Designing a minibinder against an EthD domain protein

A phenylalanine in a target loop, approached by two of the binder's helices, is the landmark of this site on an EthD domain-containing protein from Pleosporales. The structures here are models, so read every effect on binding as a prediction.

Target: MSSTSKIAAVVAYPSQHPESGAKLTFDMDYYLASHMPMIERAWGPYGLKSWSINTFADPSPLTGTTPPYLVQTTCYFDSVDNLKIALEKGSEQTKPDVEKFSNVFPVIWVGEVGSSNVLVGPDEGTAQA

The starting binder, 63 residues long: MSLSEQQRGYIQRFVARAKAGEELSPEEKQAGINAVLIFYVWAGDPTPEERREFDAFADRARQ

That phenylalanine is Phe105. Each round alters the baseline, the best design so far. Replaced residues are always the binder's, and the partners they touch are the target's.

Round 1 combines Leu3→Lys and Arg13→Thr in the first helix with Asp45→Ser in a loop. Leu3 rests against Phe105 and its neighbors, while Arg13 and Asp45 form salt bridges to Glu19 and Lys95. Against the target, these replacements make for a far worse predicted binder. No reliable pose emerges, perhaps because a hydrophobic contact and both charge pairs are given up together.

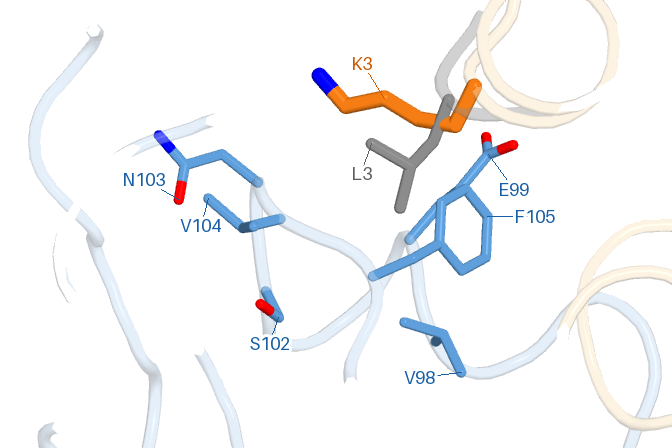
Leu3→Lys near Val98, Glu99 and Phe105, with the old side chain gray, the new one orange and target residues blue. Only one of the repeated predictions is pictured each time, with dashes for its possible hydrogen bonds; the text counts only contacts that most of the models share.

Round 2 tries Asn34→Gln and Asp59→Glu. Asn34, in the second helix, lies against Val107 and Ile108 and hydrogen-bonds to the Ile108 backbone; Asp59, in the third, has no lasting partner. The computed call on binding is strongly unfavorable. The model cannot place the binder with confidence, and the contacts do not explain why such mild changes cost so much.

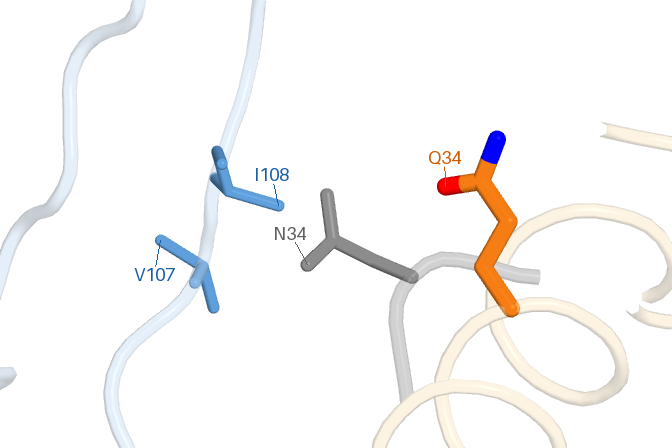
Asn34→Gln, overlaid on the earlier pose, beside Val107 and Ile108.

Round 3 brings Tyr40→Phe and Gly44→Pro. Tyr40 grazes Ser91 and Lys95, and the loop residue Gly44 makes a backbone hydrogen bond to Lys95. With these replacements, the binder is expected to hold the target more loosely. Phe40 still grazes both residues, but Pro44 loses the hydrogen bond. The binder's Val41 also loses its bond to Thr94, and its Ala43 leaves Phe105. Proline's rigid backbone may distort the end of the helix.

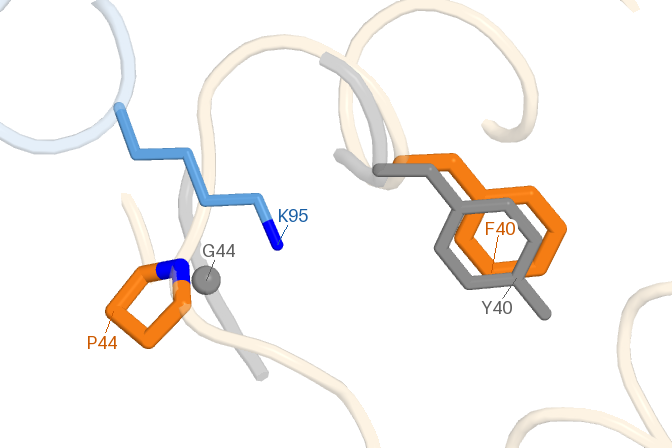
Tyr40→Phe and Gly44→Pro beside Lys95.

Round 4 pairs Val41→Ile with Asp59→Glu. Val41, in the second helix, touches Leu87 and makes a backbone hydrogen bond to Thr94, while Asp59 is free of the target. The variant is predicted to bind more strongly and becomes the baseline. Ile41 keeps both interactions and also reaches Ile108, while Glu59 finds no steady partner. Fuller hydrophobic packing is a plausible reason, though neither replacement is tested alone.

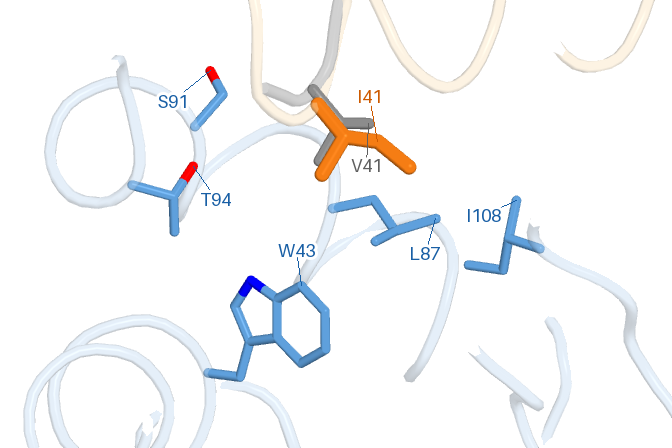
Val41→Ile among Leu87, Thr94 and Ile108.

Round 5 makes Trp42→Tyr, Gly44→Glu and Asp45→Trp. Trp42 sits in a largely hydrophobic pocket formed by Val11, Trp43, Thr94, Val98, Phe105 and Pro106; Gly44 and Asp45 engage Lys95. The result is a much worse binder in the model. No dependable pose is found. Burying a hydroxyl, losing glycine's flexibility or removing the salt bridge could each contribute.

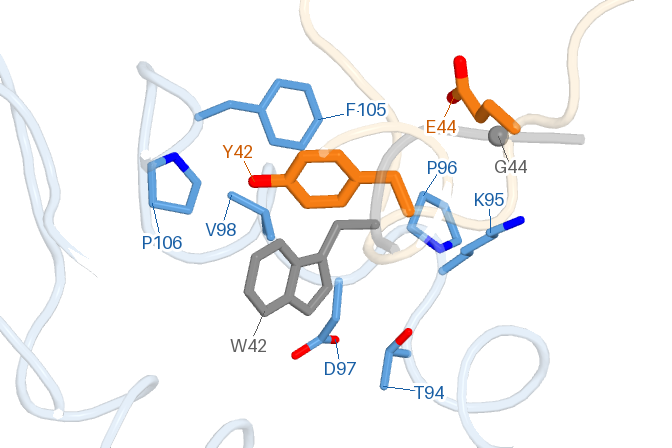
Trp42→Tyr and Gly44→Glu, overlaid on the earlier pose, near Lys95, Val98 and Phe105.

Round 6 introduces Gln7→Asn, Ile41→Arg and Ala43→Pro. Gln7 and Ala43 both lean on Phe105, and Ile41 meets Leu87 and Ile108. The predicted effect on binding is heavily unfavorable. The binder's placement becomes uncertain, as one might expect from a charge among hydrophobic partners and a proline in a helix.

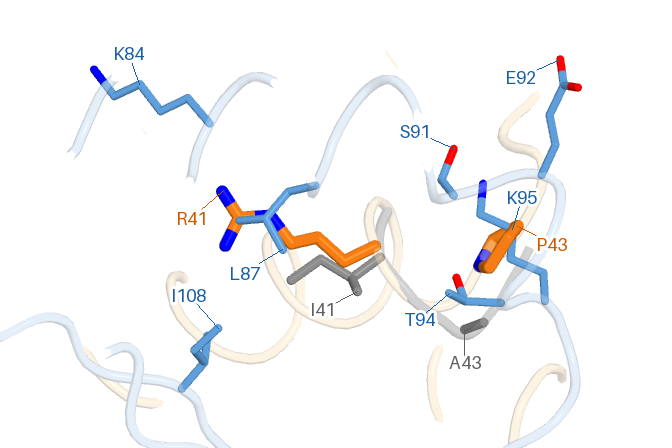
Ile41→Arg and Ala43→Pro, overlaid on the earlier pose, near Leu87, Thr94 and Ile108.

Round 7 tests Ser4→Ala and Trp42→Phe. Ser4, in the first helix, brushes Pro96, Glu99 and Phe105, while Trp42 occupies the pocket. Once these are adopted, the binder is computed to bind more tightly, and both carry forward. Ala4 remains peripheral, and Phe42 keeps the pocket contacts except Val11. The binder's Ile41 slips off Ile108, and its Tyr40 loses a backbone bond to Lys95, so the contacts do not explain the gain. A smaller nonpolar ring may fit more comfortably, or alanine may steady its helix.

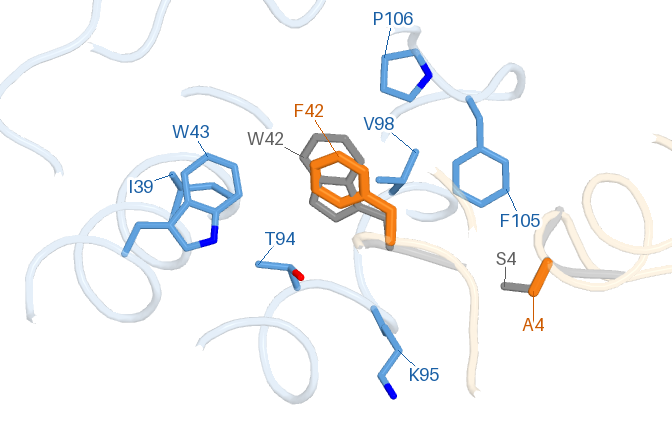
Trp42→Phe and Ser4→Ala, with the target's Trp43, Val98, Phe105 and Pro106.

Round 8 combines Asn34→Gln, at the bond to the Ile108 backbone, with Ile41→Val, against Leu87. This variant is predicted to bind about as strongly as the baseline, which stays. Gln34 keeps the hydrogen bond and trades packing on Ile108 for Trp109. Val41 retains isoleucine's contacts, while the binder's Leu37 leaves Ile108. Glutamine can evidently be accommodated, so round 2 does not rule it out.

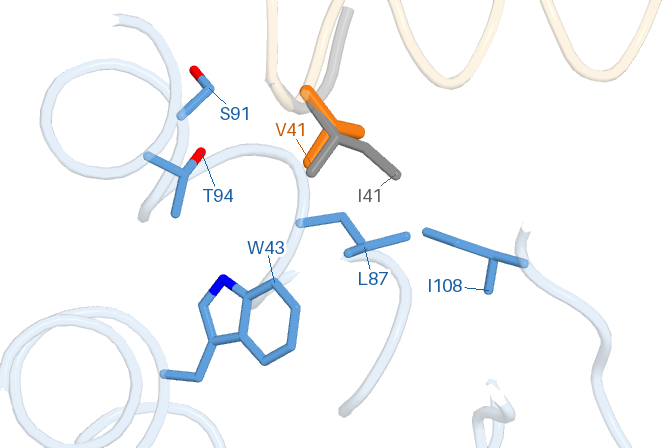
Ile41→Val among Leu87, Thr94 and Ile108.

Round 9 tries Tyr10→Arg, Asn34→Gln and Phe54→Trp. Tyr10, in the first helix, lies against Pro18 and Glu19, Asn34 holds the Ile108 backbone, and Phe54, in the third helix, has no regular partner. These make for a better predicted binder, which becomes the baseline. Arg10 keeps tyrosine's partners, Gln34 reaches Trp109 with its hydrogen bond intact, and Trp54 stays off the interface. Elsewhere in the binder, Gln6 gains a hydrogen bond to His17, while Leu3 loses packing on Val98 and Arg13 on Glu19. Positive charge near Glu19 may help, but the credit cannot be divided.

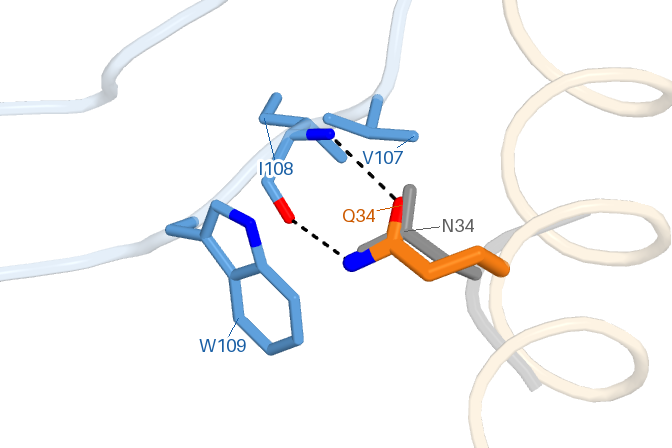
Asn34→Gln beside Val107, Ile108 and Trp109.

Round 10 makes Gln34→Phe and Leu37→Met, both at the target's strand, where Gln34 bonds to the backbone and Leu37 presses on Ile108. The computed verdict on binding is strongly unfavorable. Phe34 touches only Val107, Met37 scarcely reaches Ile108, and the binder's Gln30 and Ile38 lose packing too. A new salt bridge from its Arg10 to Glu19 does not compensate. The strand probably needs a hydrogen-bonding partner, which phenylalanine's ring cannot be.

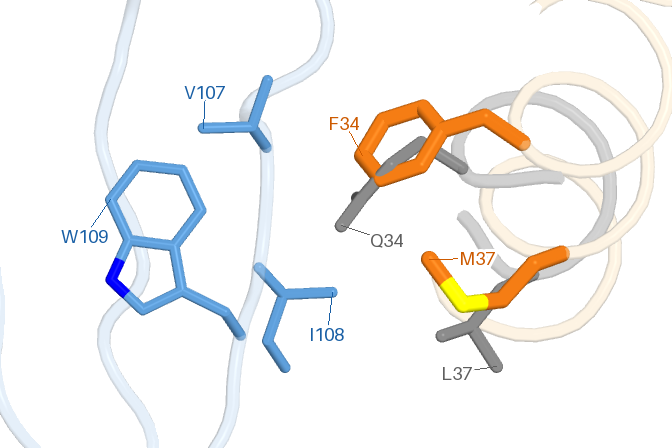
Gln34→Phe and Leu37→Met beside Val107, Ile108 and Trp109.

Round 11 pairs Gln34→Trp with Ala43→Leu, enlarging residues that meet the strand and Phe105, respectively. With them, the binder is expected to bind far more loosely. The model settles on no convincing arrangement, possibly because both side chains crowd the interface.

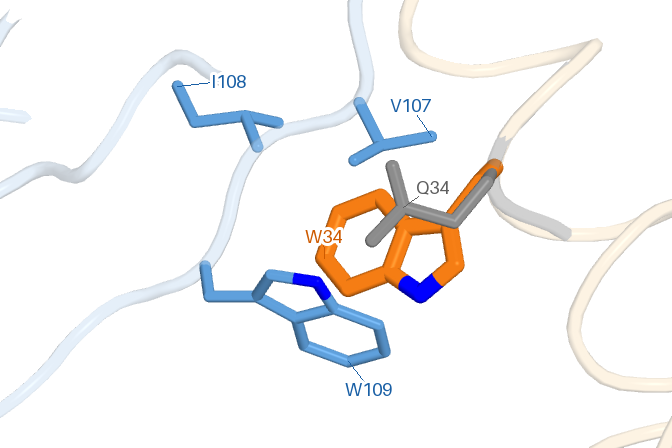
Gln34→Trp, overlaid on the earlier pose, beside Val107, Ile108 and Trp109.

Round 12 brings Ile41→Ser and Phe42→His, replacing the residues that cover Leu87 and fill the pocket. The variant is predicted to bind much less strongly than the baseline. It has no trustworthy pose; polar side chains are likely a poor match for this hydrophobic surface.

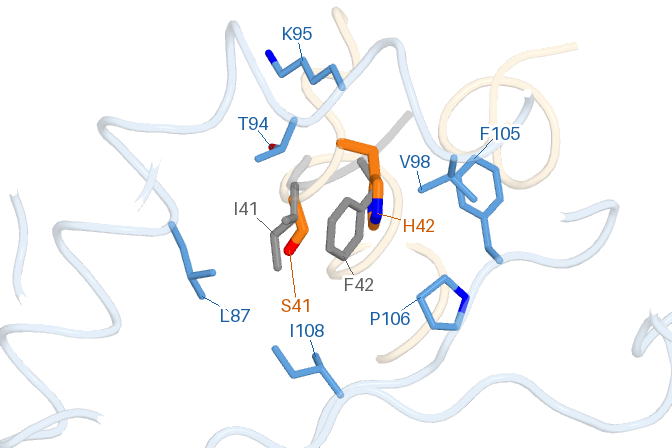
Phe42→His and Ile41→Ser, overlaid on the earlier pose, near Leu87, Val98 and Phe105.

Round 13 tests Gln6→Asn and Arg10→Lys. Gln6 hydrogen-bonds to His17, and Arg10 lies along Pro18 and Glu19. The pair makes for a far worse binder in the model. Asn6 loses its partner, and Lys10 keeps only Glu19. Since amide and charge are both preserved, reach and shape seem to matter at this loop.

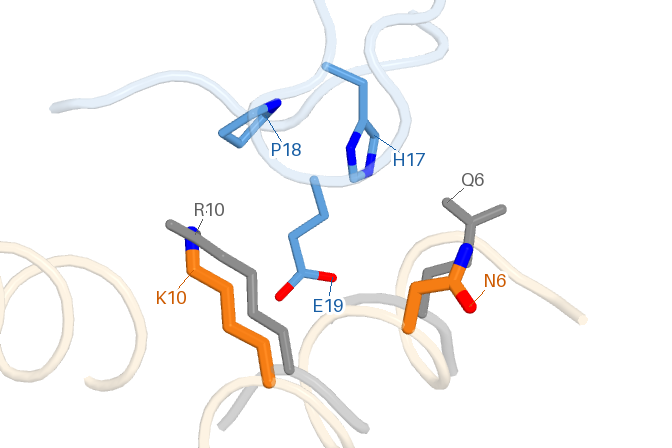
Arg10→Lys and Gln6→Asn beside His17, Pro18 and Glu19.

Round 14 introduces Leu3→Asp and Arg13→Ile. Leu3 touches Glu99, Asn103, Val104 and Phe105, and Arg13 pairs with Glu19. The predicted call on binding is sharply unfavorable. Asp3 keeps a backbone bond to Glu99 but puts like charges together and loses Asn103 and Val104, while Ile13 disengages. The binder's Arg10 takes over the salt bridge and its Ile41 regains Ile108, apparently too little to offset the repulsion and lost packing.

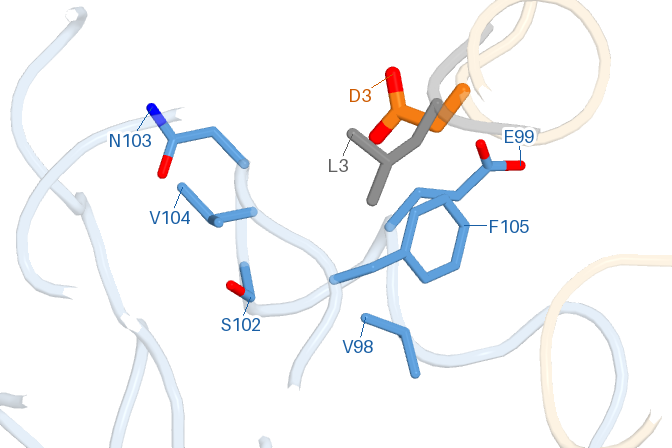
Leu3→Asp near Glu99, Asn103, Val104 and Phe105.

Round 15 makes Gln34→Glu and Ile41→Glu, at the contacts with the strand and Leu87. So altered, the binder is computed to hold the target far more loosely. Both glutamates make only glancing contact, and their predecessors' hydrogen bonds vanish. The binder's Phe42 gains Val11 and Ile108, but its Gln6, Gln30 and Leu37 lose partners. Glutamate lacks an amide's hydrogen-bond donor and is costly to bury, which may explain the loss.

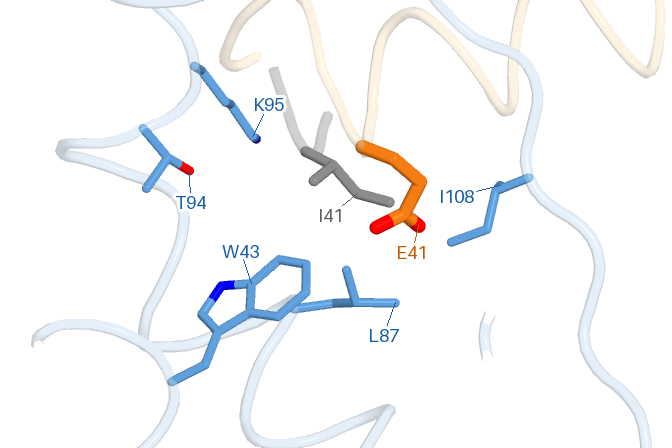
Ile41→Glu among Leu87, Thr94 and Ile108.

Round 16 combines Arg10→His with Ile38→Ser. Arg10 meets Pro18 and Glu19, and Ile38, in the second helix, spans Phe105 through Ile108. The variant is predicted to bind far less strongly than the baseline. His10 adds a hydrogen bond to Glu19 and Ser38 one to the Pro106 backbone, but isoleucine's broad packing is gone, and the binder's Phe42 loses Trp43 and Thr94. New hydrogen bonds seem poor payment for hydrophobic cover.

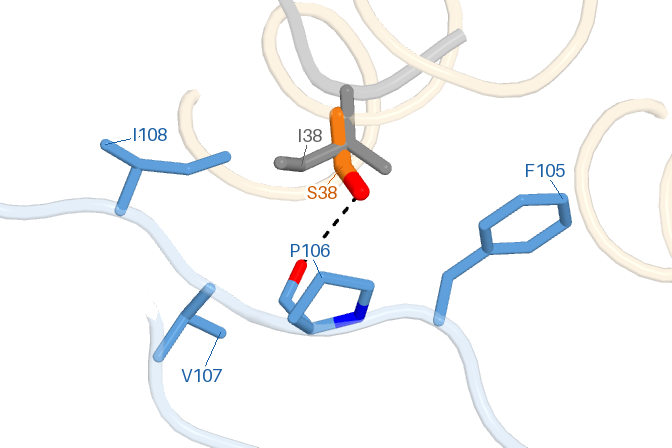
Ile38→Ser beside Phe105, Pro106, Val107 and Ile108.

The best design is that of round 9, carrying Ser4→Ala, Tyr10→Arg, Asn34→Gln, Val41→Ile, Trp42→Phe, Phe54→Trp and Asp59→Glu. It has a confidently modeled interface and is predicted to bind far better than the start.

Final binder: MSLAEQQRGRIQRFVARAKAGEELSPEEKQAGIQAVLIFYIFAGDPTPEERREWDAFAERARQ

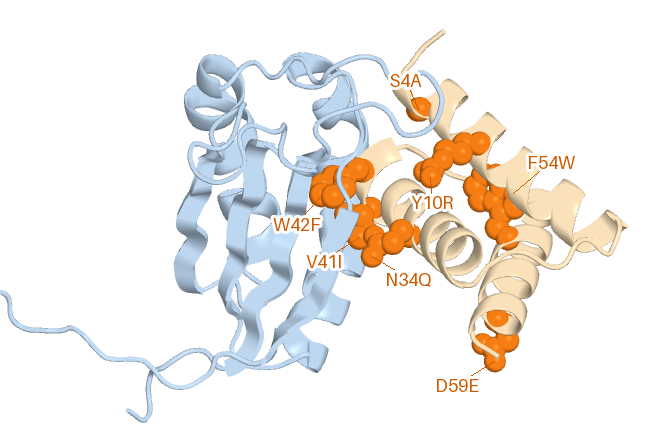
The final complex, with the target pale blue, the binder pale orange and side chains that differ from the start as orange spheres.

With the caution that replacements came in groups, the predictions favor a hydrophobic center on the binder: Phe42 in the pocket, Ile38 and Leu3 against the Phe105 region, Leu37 on Ile108, and isoleucine or valine at position 41 against Leu87, with a small Ala43 alongside. Around it they favor an amide at position 34 for the Ile108 backbone, long polar Gln6, Arg10 and Arg13 for the loop from His17 to Glu19, and Asp45 near Lys95. They argue against polar or charged residues in the center, aromatic or acidic ones at position 34, an acid beside the target's Glu99, and proline near the end of the binder's second helix.